# Varying a minibinder against an archaeal ferredoxin-type domain

The target was an archaeal 4Fe-4S ferredoxin-type domain-containing protein.

Target sequence: MVIEWLVGVYVTASRVMVNPERCVGCLACQLACSLKNYGSFSLSKAMIRISRVGGAMRVEYSEDCKGCLECVKWCLYGALTVGGGGGG

Starting minibinder: SMSLKELIRLLVEAIENGDKERVKELFFRLVDMIYEADRNGEDLETMFNLMISSHFFGAIYSDIKRGFDNLVASYRRQLATPDGKVVLDILNN

Here is the predicted structure of the unmutated complex.
């Protein structure tokens, strides 16, 4: 078994369900992550990173992500939702 | 290059004129400005405040995808909200 996932939607280790097709690239989640976890707005300090690759949005999480779900709170477009249903 | 204040004014003008492609272009320019401001170590609080009023811009973006007919009404409703007041404050200061 090499491939476990067959759709563009996926769930992170922090239980965020990611649907990149719904991401508009506004960066609110990335800035909110930095503020919540490091006390200041910074794209570079955030544990979530939003980028454009070949006209598509890419969403990535650092291994240091602690699962605070602040990124989900600030995503208004359904690109980031709670996917695992687990408690936090 | 373009200031944040000028970009927001152009975005509002494009919405009022119903210029869908211009709205999309200016939105992605705003995102590019956030990346540049971050690289330059600039304060991102104003841009975050704008992005949390993304209900305002996100609704307009969705209206562009569905059609033009609701754009003016949507714009006027959003300007009357707290999120719209953030946009007006940016333009006036």
């Amino acid at each position: 078994m090499v491939i476990e996932w067959l759709v563009g939607v996926y769930v992170t280790a922090s239980r965020v369900m990611v649907n990149p097709e719904r991401c508009v690239g506004c960066l609110a989640c990335q800035l909110a992550c930095s503020l919540k976890n490091y006390g200041s707005f910074s794209l570079s300090k955030a544990m979530i990173r939003i980028s454009r690759v070949g006209g598509a949005m890419r969403v990535e999480y650092s291994e240091d992500c602690k699962g605070c779900l602040e990124c989900v709170k600030w995503c208004l477009y359904g690109a980031l939702t709670v996917g695992g249903g687990g408690g936090g | 290059s373009m200031s944040l204040k000028e970009l927001i004014r152009l975005l509002v003008e494009a919405i009022e004129n119903g210029d869908k492609e211009r709205v999309k272009e200016l939105f992605f320019r705003l995102v590019d400005m956030i990346y540049e401001a971050d690289r330059n170590g600039e304060d991102l609080e104003t841009m975050f405040n704008l992005m949390i009023s993304s209900h305002f811009f996100g609704a307009i973006y969705s209206d562009i995808k569905r059609g033009f007919d609701n754009l003016v009404a949507s714009y006027r409703r959003q300007l009357a909200t707290p999120d719209g007041k953030v946009v007006l404050d940016i333009l006036n200061n």

Every structure here was a prediction, and every outcome was computed from those structures rather than measured.

## 1. S54M

We began with S54M, in the binder's third helix. The starting design, our first baseline, could not be placed reliably on the target, so Ser54 had no known partners.

The variant ranked about level with it and was set aside. Methionine offered a longer, greasier side chain but found no consistent contact.

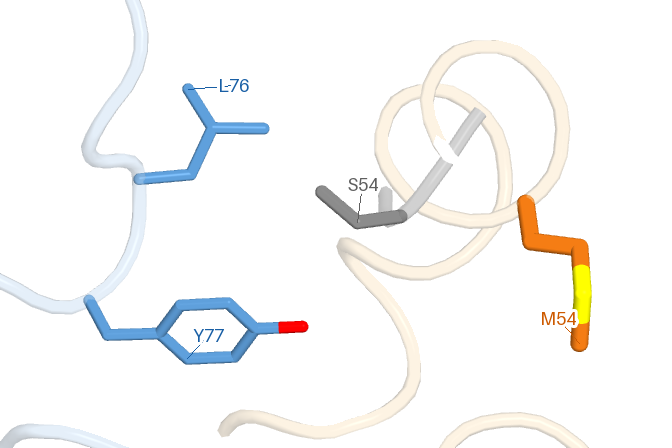
S54M near the target's Leu76 and Tyr77, with the old side chain in gray, the new one in orange and target residues in blue. These views use one predicted model apiece and draw its polar contacts as dashes; some don't hold up in repeat predictions, and the text doesn't count them.

## 2. Y35F

Next, Y35F removed the hydroxyl from the binder's Tyr35, in helix 2, whose contacts were likewise unknown.

This was a poorer predicted binder, and we kept the tyrosine. With neither design reliably positioned, the contacts could not tell us why.

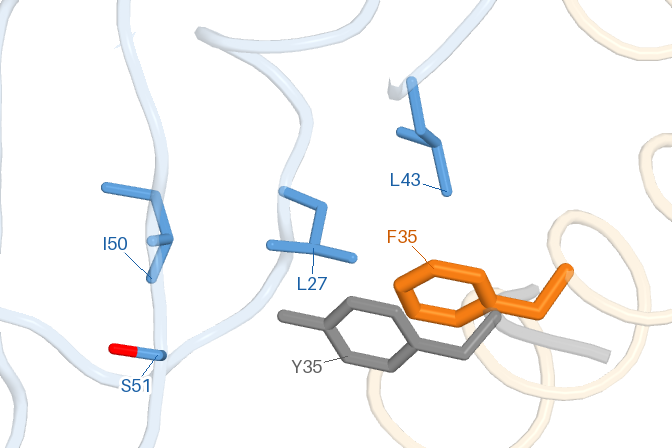
Y35F beside the target's Leu27, Leu43, Ile50 and Ser51.

## 3. V72P

V72P put a proline into the binder's helix 4, replacing a valine with no established partners.

The change was predicted to boost binding greatly, and the variant became the baseline. Yet Pro72 made no lasting contact with the target. Proline restricts the backbone and often interrupts a helix, so it may have acted indirectly, through the binder's shape.

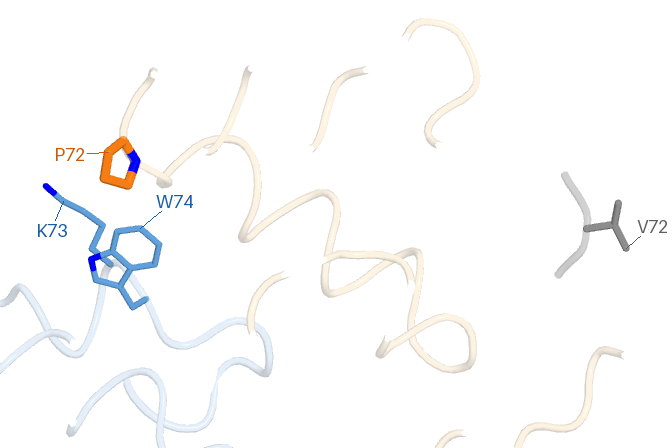
V72P near the target's Lys73 and Trp74, with the old binder laid onto the new pose.

## 4. E45K, H55R and K65R

Here three changes came together in helix 3: E45K, H55R and K65R. The binder's Glu45 had rested against the target's Phe41, while His55 and Lys65 had no regular partners.

The variant came out far ahead in the prediction, and we carried all three forward. The binder shifted on the target, and Lys45 made no persistent contact. Arg55 lay against the target's Ala28, Trp74 and Leu76, and its backbone hydrogen-bonded to Tyr77. Arg65 hydrogen-bonded to the target's backbone at Glu21 and Cys23.

Elsewhere, the binder's Phe28, Met47 and Met51 picked up the target's Arg52, Phe41 and Ala28, respectively, while its Phe48 left Ala28, Leu31 and Trp74. Arginine's hydrogen-bond donors suit a loop's exposed carbonyls, but we could not credit any single change.

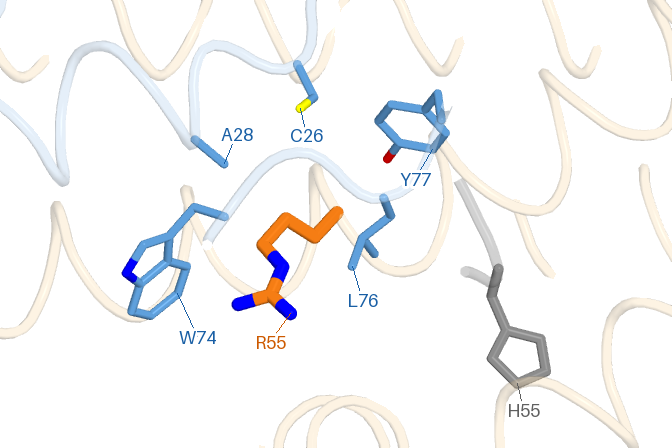
H55R among the target's Cys26, Ala28, Trp74, Leu76 and Tyr77, with the old binder laid onto the new pose.

## 5. V31I

Back in helix 2, V31I added one carbon to the binder's Val31, which had touched the target's Leu27.

The variant ranked lower, so valine stayed. Ile31 met the target's Cys26 instead. The binder's Phe48 gained Trp74, but Met51 lost it, Met47 lost Phe41, and Ser54 lost its hydrogen bond to the Cys26 backbone. In this baseline, the extra bulk seemed to unsettle helix 3's contacts.

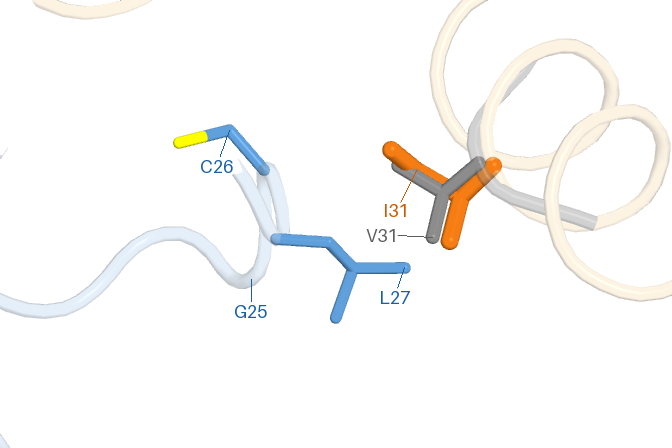
V31I beside the target's Gly25, Cys26 and Leu27.

## 6. L44F

The binder's Leu44, in helix 3, had leaned on the target's Phe41. L44F placed an aromatic ring there.

This was predicted to diminish binding sharply, and we dropped it. The binder no longer had a dependable placement at all. Aromatic rings often pair well, but this site may have lacked room for another.

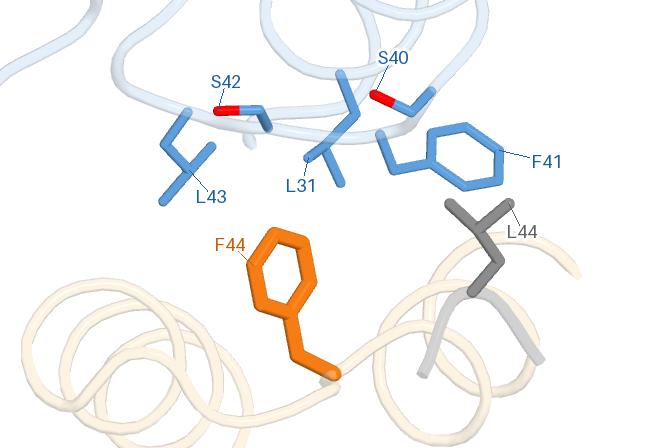
L44F near the target's Leu31, Phe41 and Leu43, with the variant laid onto the earlier design's pose.

## 7. R65P

R65P replaced the helix 3 arginine that had hydrogen-bonded to the target's backbone at Glu21 and Cys23.

The variant fell far behind in the prediction, and Arg65 remained. Proline held no contact, and the binder moved. Its Met47 left the target's Phe41 and its Met51 left Ala28 and Leu31, while Lys45 took up Phe41 and Phe48 took up Leu31 and Ala32. The lost hydrogen bonds probably mattered, although proline could also have distorted the helix.

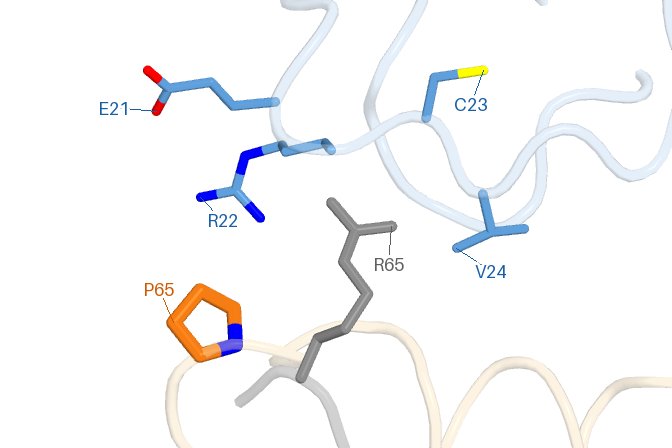
R65P beside the target's Glu21, Arg22, Cys23 and Val24.

## 8. V12I

What about helix 1? V12I enlarged the binder's Val12, which had no steady partner on the target.

It gave a poorer predicted binder and was discarded. Ile12 made no contact either, yet the binder's Met47 and Met51 again gave up the target's Phe41, Ala28 and Leu31, and Lys45 and Phe48 took over those contacts. The change may have reached the interface through the binder's internal packing.

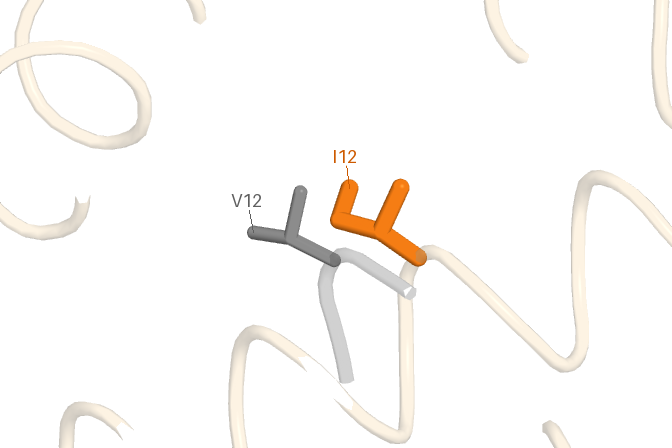
V12I, with no target residue close enough to be drawn.

## 9. L44D

We returned to the binder's Leu44, against the target's Phe41, and made it smaller and negatively charged with L44D.

The variant ranked higher and became the baseline. Asp44 still touched Phe41. The binder's Ile52 now reached the target's Trp74, and Arg55 hydrogen-bonded to that residue's backbone, although Tyr35 lost a hydrogen bond to the Ile50 backbone. Given what phenylalanine had done here, a compact polar residue may have let helix 3 settle more closely.

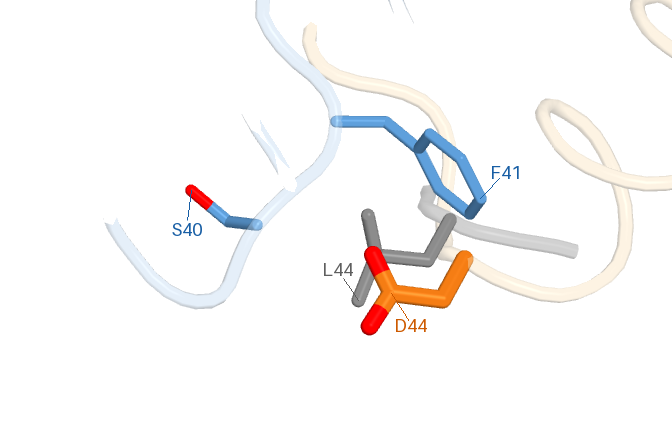
L44D beside the target's Ser40 and Phe41.

## 10. R55H

R55H restored the binder's original histidine. Arg55 had touched the target's Ala28, Trp74 and Leu76 and formed hydrogen bonds with Trp74 and Tyr77.

Predicted binding was essentially unchanged, so we kept arginine. His55 reproduced all those contacts, and the binder's Ile34, Met51 and Ser62 added the target's Leu31, Ala32 and Tyr77, respectively. The site apparently accepted either flat, nitrogen-bearing group, without needing arginine's charge.

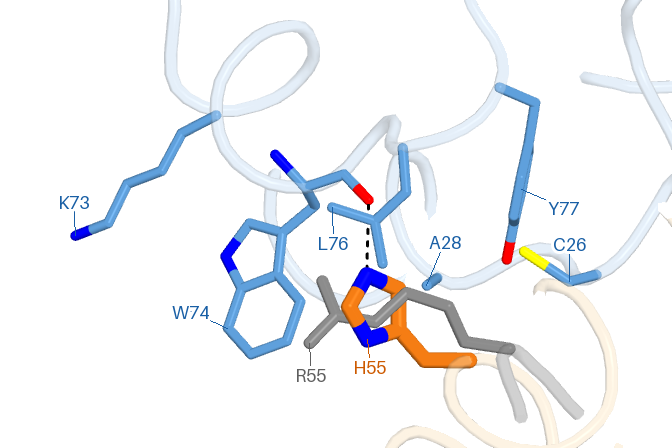
R55H among the target's Cys26, Ala28, Trp74, Leu76 and Tyr77.

## 11. K24E, F48D and S54A

This variant combined K24E, F48D and S54A. In helix 2, the binder's Lys24 had sat near a like charge, the target's Arg52. In helix 3, Phe48 had touched the target's Phe41, and Ser54 had touched Cys26 and hydrogen-bonded to its backbone.

The result was roughly a tie in the prediction, and the baseline stood. Glu24 removed the like-charge pairing but found no partner. Asp48 still met Phe41, and Ala54 met Cys26 without the hydrogen bond. Either these features mattered little, or gains and losses cancelled.

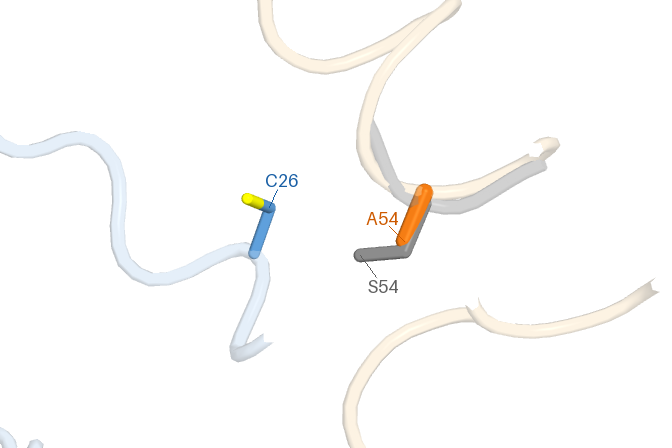
S54A beside the target's Cys26.

## 12. D38T, M51F and R55Q

Then came D38T, M51F and R55Q. The binder's Asp38, in helix 2, had touched the target's Leu43 and hydrogen-bonded to its backbone. Met51, in helix 3, had nestled among the target's Ala28, Leu31, Phe41 and Trp74, and Arg55 had covered Ala28, Trp74 and Leu76.

Together they came out behind in the prediction, and none was kept. Thr38 touched the target's Ser42 and Leu43 without the hydrogen bond. Phe51 retained methionine's partners and added Ala32. Gln55 kept its hydrogen bonds but packed only against Leu76. The binder's Ile34 gained Leu31, while Asp44 lost Phe41 and Ile52 lost Trp74. Looser packing around Trp74 was one plausible cause, though no change was isolated.

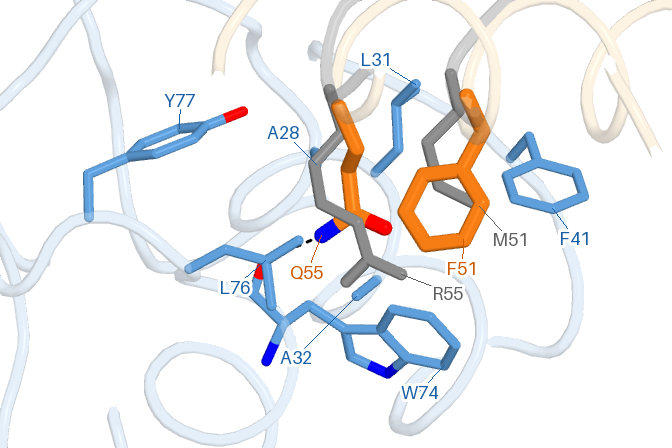
R55Q and M51F among the target's Ala28, Leu31, Phe41, Trp74 and Leu76.

## 13. A59G

A59G removed the methyl group from the binder's Ala59, in helix 3, which had only grazed the target's Tyr77.

The ranking hardly moved, and alanine stayed. The Gly59 backbone hydrogen-bonded to Tyr77, the binder's Ser62 also reached that tyrosine, and Arg55 reached the target's Cys26. Glycine's poor helix propensity may have offset those additions.

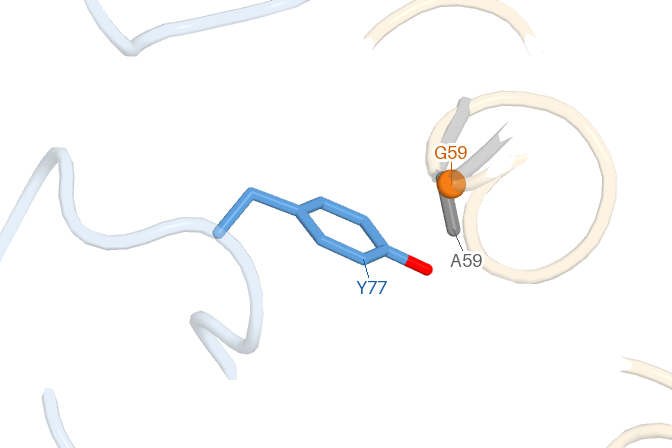
A59G beside the target's Tyr77.

## 14. D44N

D44N neutralized the binder's Asp44, next to the target's Phe41, while preserving its size.

The two were comparable predicted binders, so we retained aspartate. Asn44 touched Phe41 too. This suggested that small size and polarity mattered more here than negative charge.

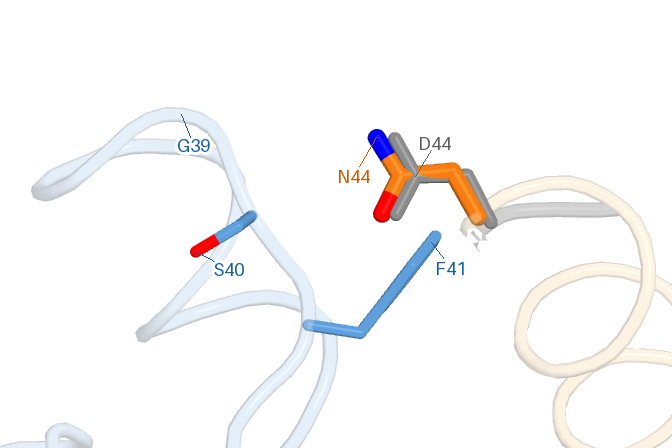
D44N near the target's Gly39, Ser40 and Phe41.

## 15. F27L, V31F and D38H

F27L, V31F and D38H all lay along the binder's helix 2. Phe27 had covered the target's Val24 and Cys26, Val31 had touched Leu27, and Asp38 had packed against and hydrogen-bonded to Leu43.

The combination was predicted to diminish binding and was not adopted. Leu27 of the binder made no regular contact, while Phe31 moved onto the target's Val24, Gly25 and Cys26. His38 preserved the Leu43 contacts and added Ser42, and the binder's Asp44 gained Ser40 and a hydrogen bond to the Phe41 backbone. Moving the ring one helical turn may have fitted the target's loop less well, but the three effects could not be separated.

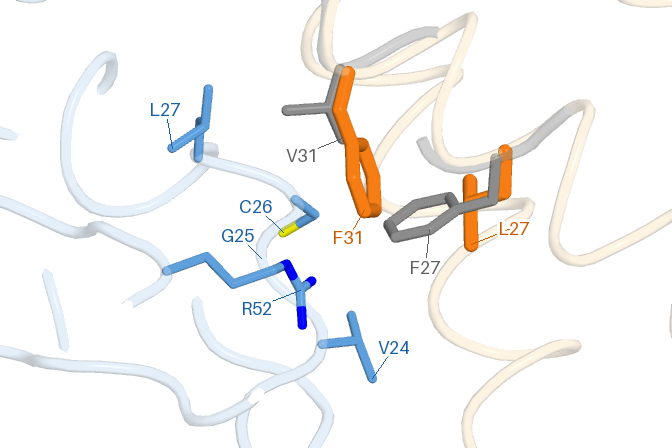
V31F and F27L near the target's Val24, Gly25, Cys26 and Leu27.

## 16. V31I

We revisited V31I, now in the baseline carrying Asp44. The binder's Val31 had still been touching the target's Leu27.

This time the variant ranked about the same, and valine again stayed. Ile31 reached the target's Cys26 while also holding Leu27, with none of the earlier losses. The cost of the extra carbon seemed to depend on the surrounding design.

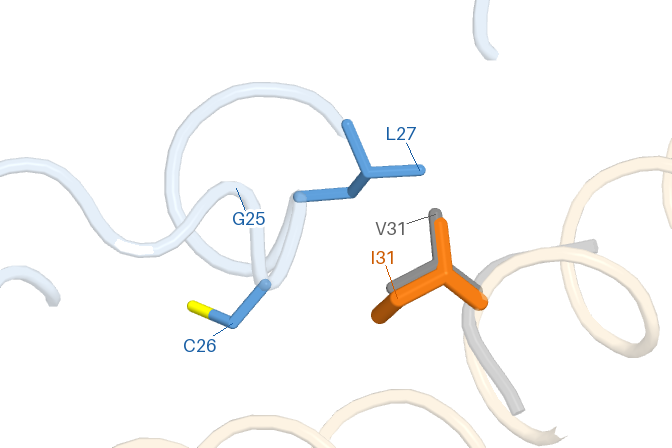
V31I next to the target's Gly25, Cys26 and Leu27.

## 17. I34K, M51F and G58S

This variant joined I34K in helix 2 with M51F and G58S in helix 3. The binder's Ile34 had rested on the target's Leu27, Met51 had contacted Ala28, Leu31, Phe41 and Trp74, and Gly58 had just brushed Val24.

It was a much poorer predicted binder, and the baseline held. Lys34 still touched the target's Leu27 and hydrogen-bonded to the Gly25 and Cys26 backbone, while Ser58 hydrogen-bonded to Tyr77. But Phe51 kept only Ala28 and Leu31, and the binder's Phe27, Val31 and Ile52 lost the target's Cys26, Leu27 and Trp74, respectively. The new hydrogen bonds apparently could not repay the lost nonpolar packing, whichever change was responsible.

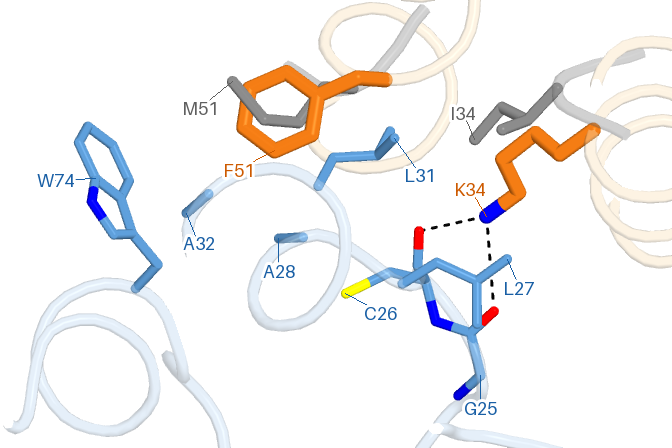
M51F and I34K near the target's Gly25, Cys26, Leu27, Ala28, Leu31 and Trp74.

## What the predictions favored

The best design was variant 9, carrying L44D, E45K, H55R, K65R and V72P. It ranked far above the start and had a confidently predicted interface.

Final sequence: SMSLKELIRLLVEAIENGDKERVKELFFRLVDMIYEADRNGEDDKTMFNLMISSRFFGAIYSDIRRGFDNLPASYRRQLATPDGKVVLDILNN

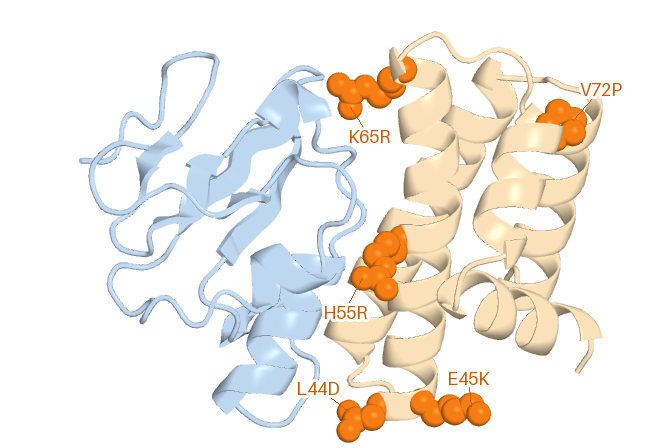
The whole final complex, with the target in pale blue, the binder in pale orange and side chains that differ from the start as orange spheres.

So what did this target want? The predictions favored a largely nonpolar face built from the binder's helices 2 and 3. Phe27 and Tyr61 met the target's Val24, while Val31, Ile34 and Tyr35 gathered around its Leu27. Flexible methionines at binder positions 47 and 51, helped by Phe48 and Ile52, covered the target's Ala28, Leu31, Phe41 and Trp74. Most of these were never changed alone, so their roles were inferred largely from the model.

Around that face, the predictions favored hydrogen bonds to the target's backbone, from the binder's Asp38 to Leu43 and especially from Arg65 to Glu21 and Cys23. Binder position 55 took arginine or histidine against the target's Trp74 and Leu76, and position 44 preferred a small polar residue, aspartate or asparagine, beside Phe41. Pro72 helped greatly without a steady contact of its own.

The predictions argued against phenylalanine at binder position 44, proline at 65 and isoleucine at 12. Extra bulk at 31 never helped, and both combinations containing Phe51 fell behind. Above all, they favored preserving the packing on the target's Leu27, Phe41 and Trp74 over adding hydrogen bonds at its expense.